# Side-chain changes in a minibinder against a STAS/SEC14 domain protein

## Target and site

The target was a STAS/SEC14 domain-containing protein from Anaerolineae; the sequence used may represent one domain of it.

Target sequence: MPMTPRWYNDEKTVYIFHFTENGLRDWDEYRQKIAIGMQEISQVDHPIVMLFDPLYRAMPSGNPLPHLRYAFAAKPDHVVAAISIVHNRFAIASMNWIKRLGFYTWFHMVDSYEEAQQIIDDVLEDTKLPSN

The site comprised two neighbouring, largely helical stretches with their adjoining loops. Both presented hydrophobic side chains flanked by arginine. The binder was a three-helix miniprotein of 75 residues.

Starting design: NNWLEMVKGLNKEERKEWLYWAKIMRIVYKGAKADLEEEKKDPKLSKEEREEIEEDIKELEERIKETEEAIKELQ

Structure prediction before any mutation:
Amino acid sequence: MPMTPRWYNDEKTVYIFHFTENGLRDWDEYRQKIAIGMQEISQVDHPIVMLFDPLYRAMPSGNPLPHLRYAFAAKPDHVVAAISIVHNRFAIASMNWIKRLGFYTWFHMVDSYEEAQQIIDDVLEDTKLPSN
Amino acid sequence: NNWLEMVKGLNKEERKEWLYWAKIMRIVYKGAKADLEEEKKDPKLSKEEREEIEEDIKELEERIKETEEAIKELQ
């Protein structure tokens, strides 16, 4: 399978999903990659971040809900955030409104790996904060 | 349009759930459109930036139309 999902780093704190240019239209590809990733993610019990690098234009209907609902229907508690690399104002504005309504508040859309890394660092550091 | 194809295969409980989500997405898309319409008013935008925003607004209008059709089908 091209671009098999994998751990992004040696510490196994970031798990990355890539998709082919048509991969989000191909529900067999999408489901297979999510299944592989969730199995590997379930083998650790420390906090991790999921990282997605999809092409927004590959979204067949422009409606992200079916993909989000499939991937996160049984989100493990140790998945503390998920991030998607997106270069489209439409997608970002829509997700901002979804989050304003209180849905998927742990999901982030960013337009660069640099911004993604900043969120990863912040989120994982927060999991290490001592109890007050 | 995958949104309409998806709703046609749903049982009664699934239809209720997706009707709820379709109504949420209608709010989302209308809100996103309003935000982009406001952003488009910025006189400092380049020609390319303005054209990108206008293209995104047109796509949001298409998504609103699809969402309203899905709501009608699910009801």

All structures and effects on binding came from prediction and should be read as plausible estimates, since nothing was measured.

In the starting model, binder helix 2 laid W18, Y20, W21, I24, M25 and V28 across a hydrophobic surface that included target L65, W97, I98 and F103. Helix 3 faced target R89 and F90. Salt bridges joined binder E17 to target R69, D35 to target R100, and E39 and E52 to target R89. Each variant was built on, and compared with, the best design so far, called the incumbent. All changes were in the binder.

## The helix 2 face and the target F90 patch

With W18Y+V28I present, the binder's hold on the target was predicted to loosen. Binder W18 had covered target L65, P66 and R69, whereas the smaller tyrosine made no stable contact. I28 kept the valine's contacts with target S94, W97 and I98 and added L101, but binder M25 lost target I98. The missing indole surface was a likely cost, although the changes were not separated.

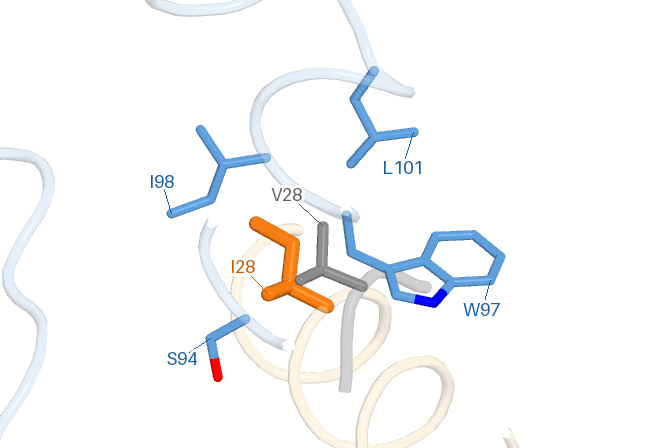
V28I beside target S94, W97, I98 and L101, with the old side chain in gray, the new one in orange and target residues in blue. The close-ups each come from a single predicted structure, whose polar contacts are dashed; some don't hold up in repeat predictions, and the text doesn't count them.

Y20F+L60H did essentially nothing to predicted binding. Binder F20 lay against target F103 as the tyrosine had, suggesting that the hydroxyl was dispensable, and H60 replaced leucine against target F90. Binder D56 exchanged its contact with that ring for a salt bridge to target R89. The incumbent was retained.

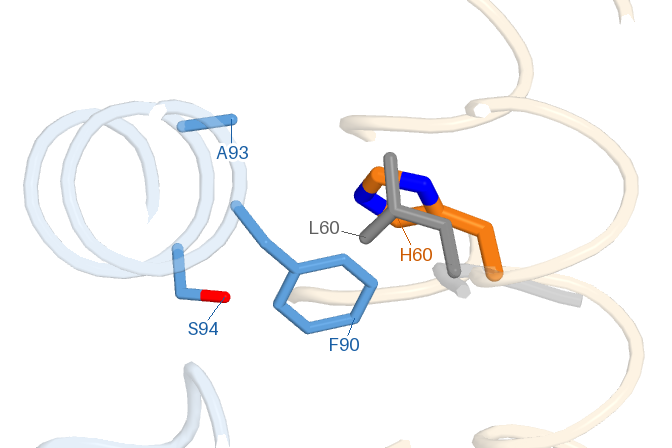
L60H with target F90, A93 and S94.

Versus the incumbent, E17A+Y29F was probably a far weaker binder. The complex could not be modelled reliably, so the new contacts were unknown. Alanine removed the carboxylate that had paired with target R69, and phenylalanine removed the hydroxyl of binder Y29, which had rested on target F90. Either loss could have been responsible.

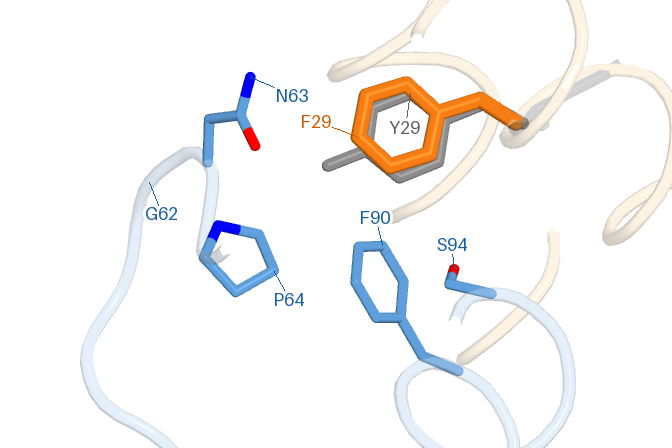
Y29F with target G62, N63, P64, F90 and S94.

## Helix 3 opposite target R89 and F90

Introduced alone, E49W compromised the computed affinity. Binder E49 had only grazed target R89, and tryptophan made fuller contact with it. An indole can stack favourably on arginine, but here that apparently did not repay the removal of a negative charge near a cationic side chain.

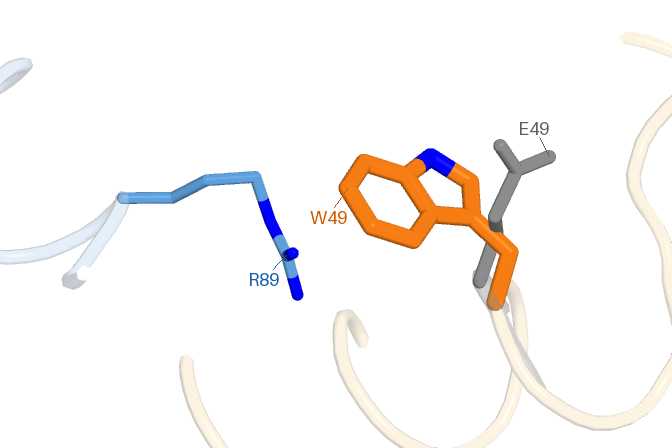
E49W with target R89.

The predicted outcome of E59L+E66K was a loss of binding. Binder L59 touched target F90 as the glutamate had, and binder position 66 made no lasting target contact with either side chain. The contacts did not explain the loss, although the pair did make the binder more positive opposite an arginine-bearing site.

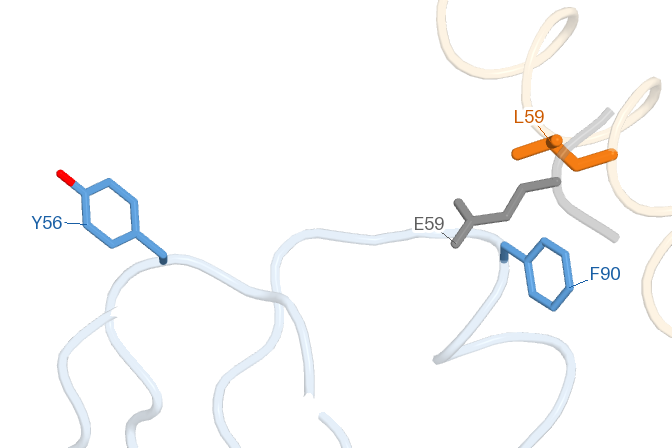
E59L with target Y56 and F90.

Engineered into the incumbent, Y29F+E66P sharply loosened modelled binding and left no dependable arrangement of the complex. Binder position 66 had lain outside the interface, but proline there could have disrupted helix 3. Both variants containing Y29F fared very poorly, which cast suspicion on the loss of the hydroxyl, though each carried another potentially damaging change.

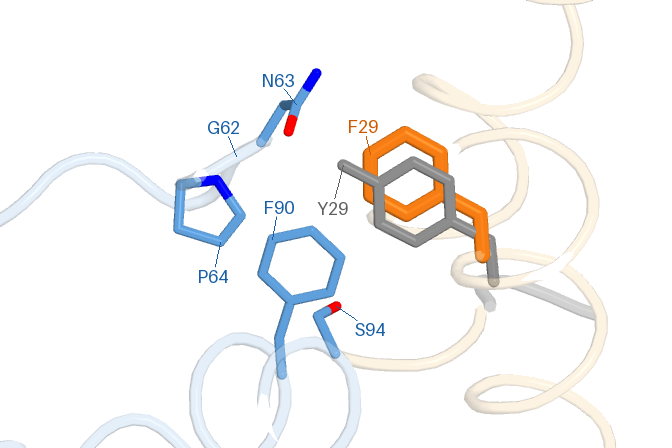
Y29F, here paired with E66P, with target G62, N63, P64, F90 and S94.

With D56G+E66K in place, the binder's grip was expected to hold about level. Glycine gave up most of the contact between binder D56 and target F90, K66 again stayed off the target, and binder D35 gained packing against target W97. The aspartate at position 56 therefore seemed inessential in this background. The incumbent was unchanged.

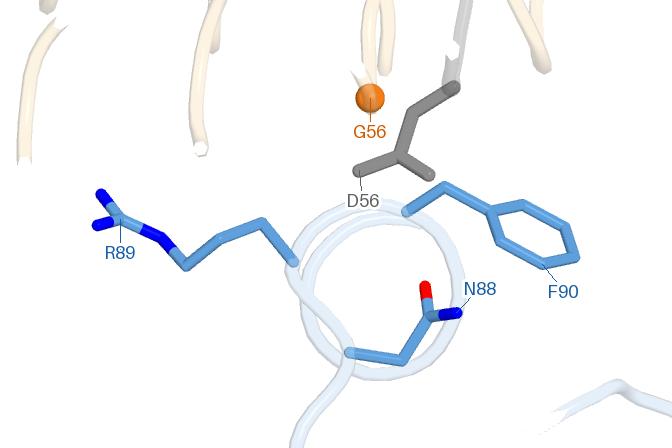
D56G with target N88, R89 and F90.

## Binder position 18 and the acidic contacts

Relative to the incumbent, W18Y+E52L reduced predicted binding. Binder Y18 touched target N63 instead of the L65, P66 and R69 patch that tryptophan had covered. Leucine at position 52 lost the salt bridge to target R89 and made no lasting contact in its place. Added packing of binder Y29 against target S94, and of D35 against target W97, evidently did not compensate.

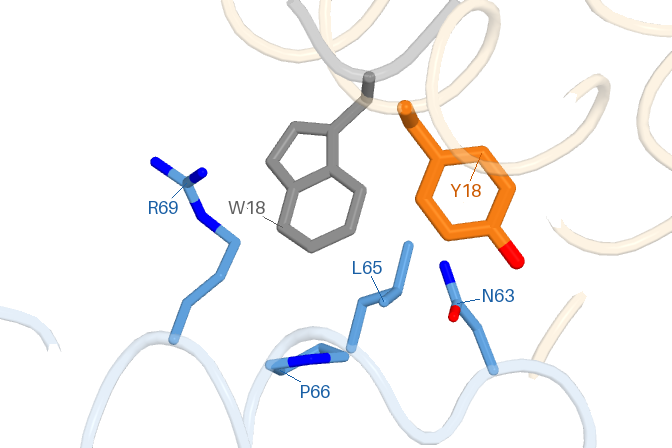
W18Y with target N63, L65, P66 and R69.

W18Q+D35F was probably a much weaker binder than the incumbent, and no trustworthy placement on the target emerged. Glutamine lacked the broad nonpolar face of binder W18. Phenylalanine could supply neither the hydrogen bond from binder D35 to target W97 nor its salt bridge to target R100. Hydrophobic and polar anchors were thus removed together, and their contributions could not be distinguished.

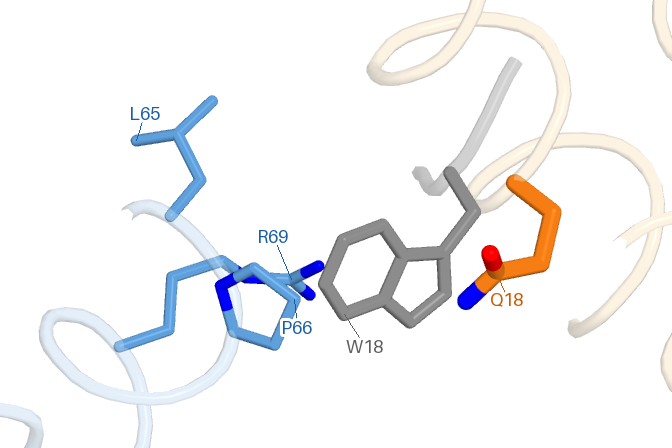
W18Q with target L65, P66 and R69.

Introduced together, E52N+L60M lowered the expected affinity. The neutral, shorter asparagine only brushed target R89, where binder E52 had formed a salt bridge. Methionine kept the leucine's contact with target F90, while binder D56 lost its own. As with E52L, removal of the charge was a plausible but unisolated cause.

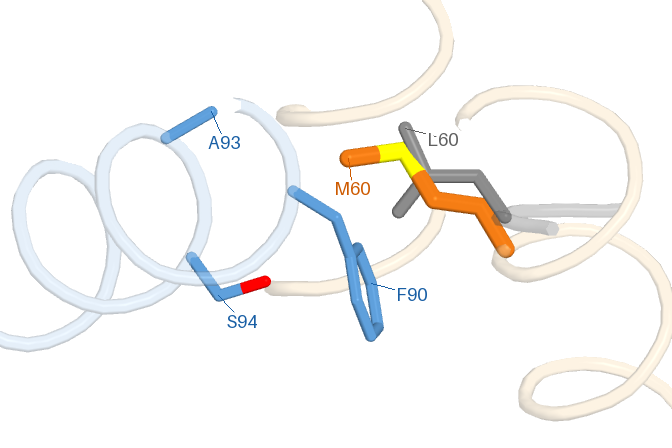
L60M with target F90, A93 and S94.

## The binder N-terminus and the rim of target F90

The predicted outcome of N1S+E59L was a gain in binding, and this variant became the incumbent. Binder S1 lightly touched target G62, whereas asparagine had made no persistent contact. L59 again met target F90, offering the ring a nonpolar neighbour in place of a carboxylate. Since E59L had also appeared in an unfavourable pair with E66K, the gain could not be assigned to leucine alone.

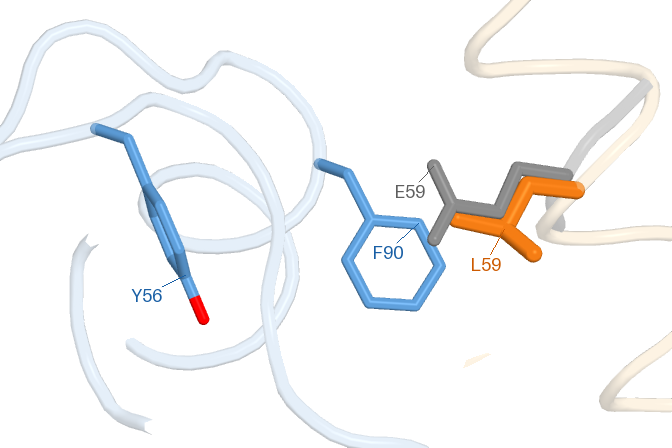
E59L, here paired with N1S, with target Y56 and F90.

Engineered into this new incumbent, D56F greatly weakened modelled binding. Binder D56 had contacted target F90, and phenylalanine spread across target N88, R89 and F90. Because the uncharged glycine had been tolerated earlier, bulk was a likelier problem than charge loss alone. The broader contact may have reflected crowding.

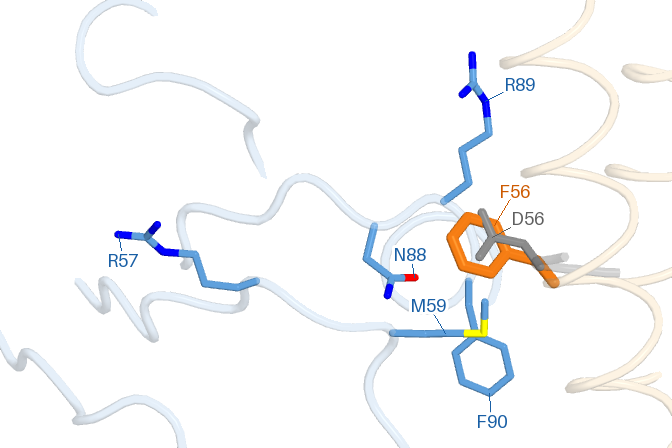
D56F with target R57, M59, N88, R89 and F90.

With Y20F+R63E present, the hold on the target was predicted to stay about the same. Binder F20 engaged target F103 more fully than Y20 had in this incumbent, while E63 kept little of the arginine's contact with target F90. Binder W18 shifted from target P66 to R69, which binder W21 no longer touched. These small exchanges may have offset each other, and neither change was kept.

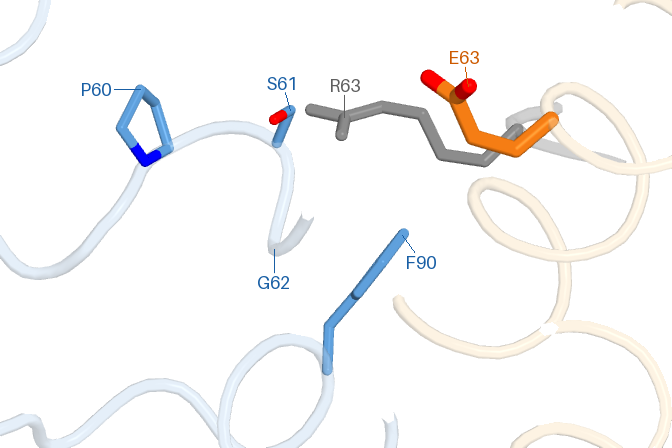
R63E with target P60, S61, G62 and F90.

K30I+L60A improved predicted binding, and both changes were carried forward. Binder position 30 had no regular target contact before or after, while A60 still touched target F90 despite its smaller size. Binder A32 now also reached that ring, and binder R63 formed a hydrogen bond to the backbone of target S61, although I27 lost target L101. Alanine may have let the helices settle around the ring, but an indirect contribution from I30 remained possible.

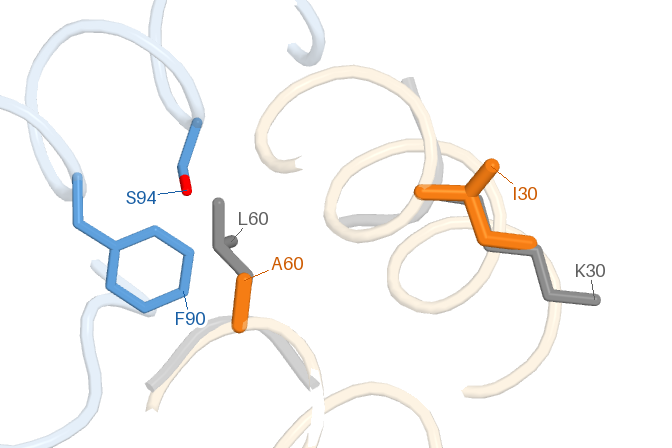
L60A and K30I with target F90 and S94.

## Helices 2 and 3 along the site

Against the updated incumbent, M25Y+D56W was probably the weaker binder. Binder Y25 kept the methionine's contacts with target L65 and I98, reached P66 and formed a hydrogen bond to the L65 backbone. W56 extended from target F90 over N88 and R89. However, binder W21 lost target L65, and both the E52 salt bridge and the I53 contact with target R89 disappeared. This was consistent with crowding at position 56, and left the value of Y25 unresolved.

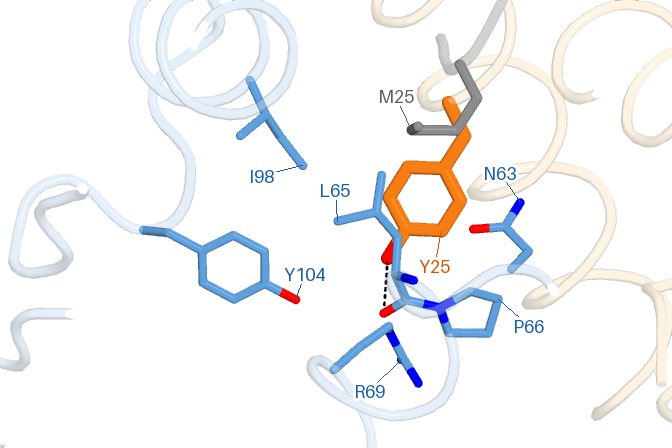
M25Y with target N63, L65, P66, R69, I98 and Y104.

Introduced alone, L36F improved the computed affinity and was adopted. In the incumbent, binder L36 had lain against target R89 and F90; phenylalanine instead met F90 and A93, both of which binder A32 ceased to touch. Binder D56 gained a salt bridge to target R89, and binder N2 reached target S61. The aromatic ring appeared to fit this nonpolar patch better than leucine.

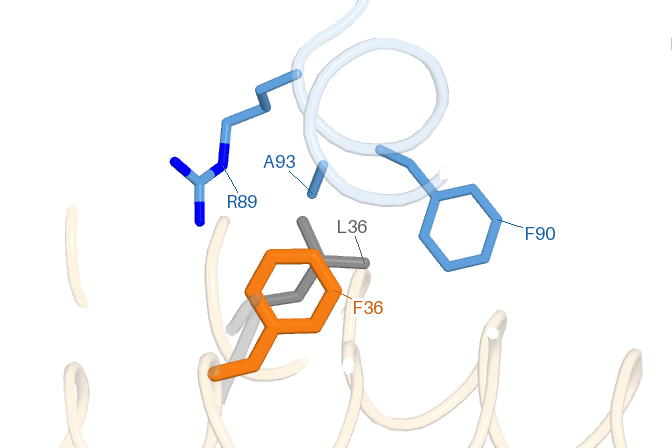
L36F with target R89, F90 and A93.

The predicted outcome of A60L was a large loss of binding, so alanine was retained. Both side chains touched target F90, but with leucine, binder F36 picked up target R89, A32 regained target A93 and N2 lost target S61. This isolated reversion showed that the model preferred alanine once F36 was present, possibly because the two larger side chains competed for room around the target ring.

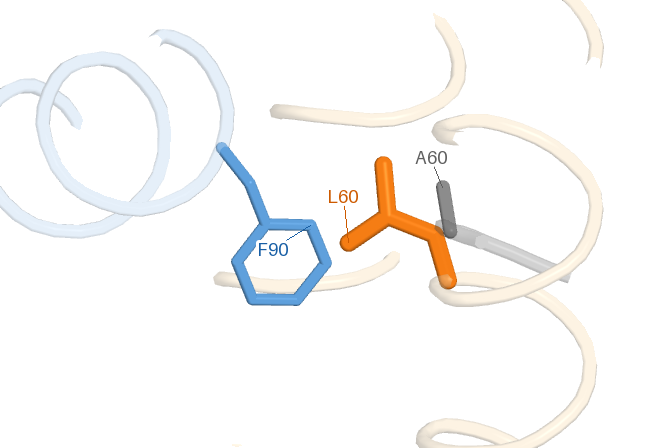
A60L with target F90.

## The resulting complex

The best design overall carried N1S+K30I+L36F+E59L+L60A. It was predicted to bind far better than the starting design, and its interface was modelled with confidence.

Final design: SNWLEMVKGLNKEERKEWLYWAKIMRIVYIGAKADFEEEKKDPKLSKEEREEIEEDIKLAEERIKETEEAIKELQ

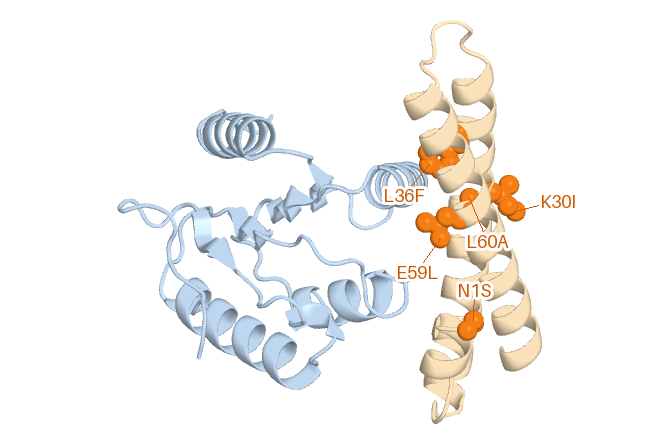
The whole final complex, with the target in pale blue, the binder in pale orange and side chains that differ from the start as orange spheres.

## What the target wants from a binder

The predictions favoured a continuous hydrophobic face on helix 2. Binder W18 covered target L65, P66 and R69, and every variant that replaced it fared worse. Binder Y20, W21, I24, M25 and V28 continued that face over target L65, W97, I98 and F103, with phenylalanine apparently acceptable at position 20.

Around target F90, the models favoured an aromatic residue at binder position 36 together with a small one at 60, alongside L59 and R63. Binder Y29 was best left intact: it touched the same ring and, in the final model, formed a hydrogen bond to the backbone of target G62.

The target's arginines were best matched by binder carboxylates: E17 for R69, D35 for R100, and E39, E52 and D56 for R89. Binder D35 also hydrogen-bonded to target W97. Support for keeping E17, D35 and E52 came from paired changes, while D56 appeared able to give way to a smaller residue.

The predictions argued against large aromatics at binder positions 49 and 56, leucine at 60 when F36 was present and, less certainly, proline within helix 3. They favoured side chains sized to the available space over those that simply touched more of the target.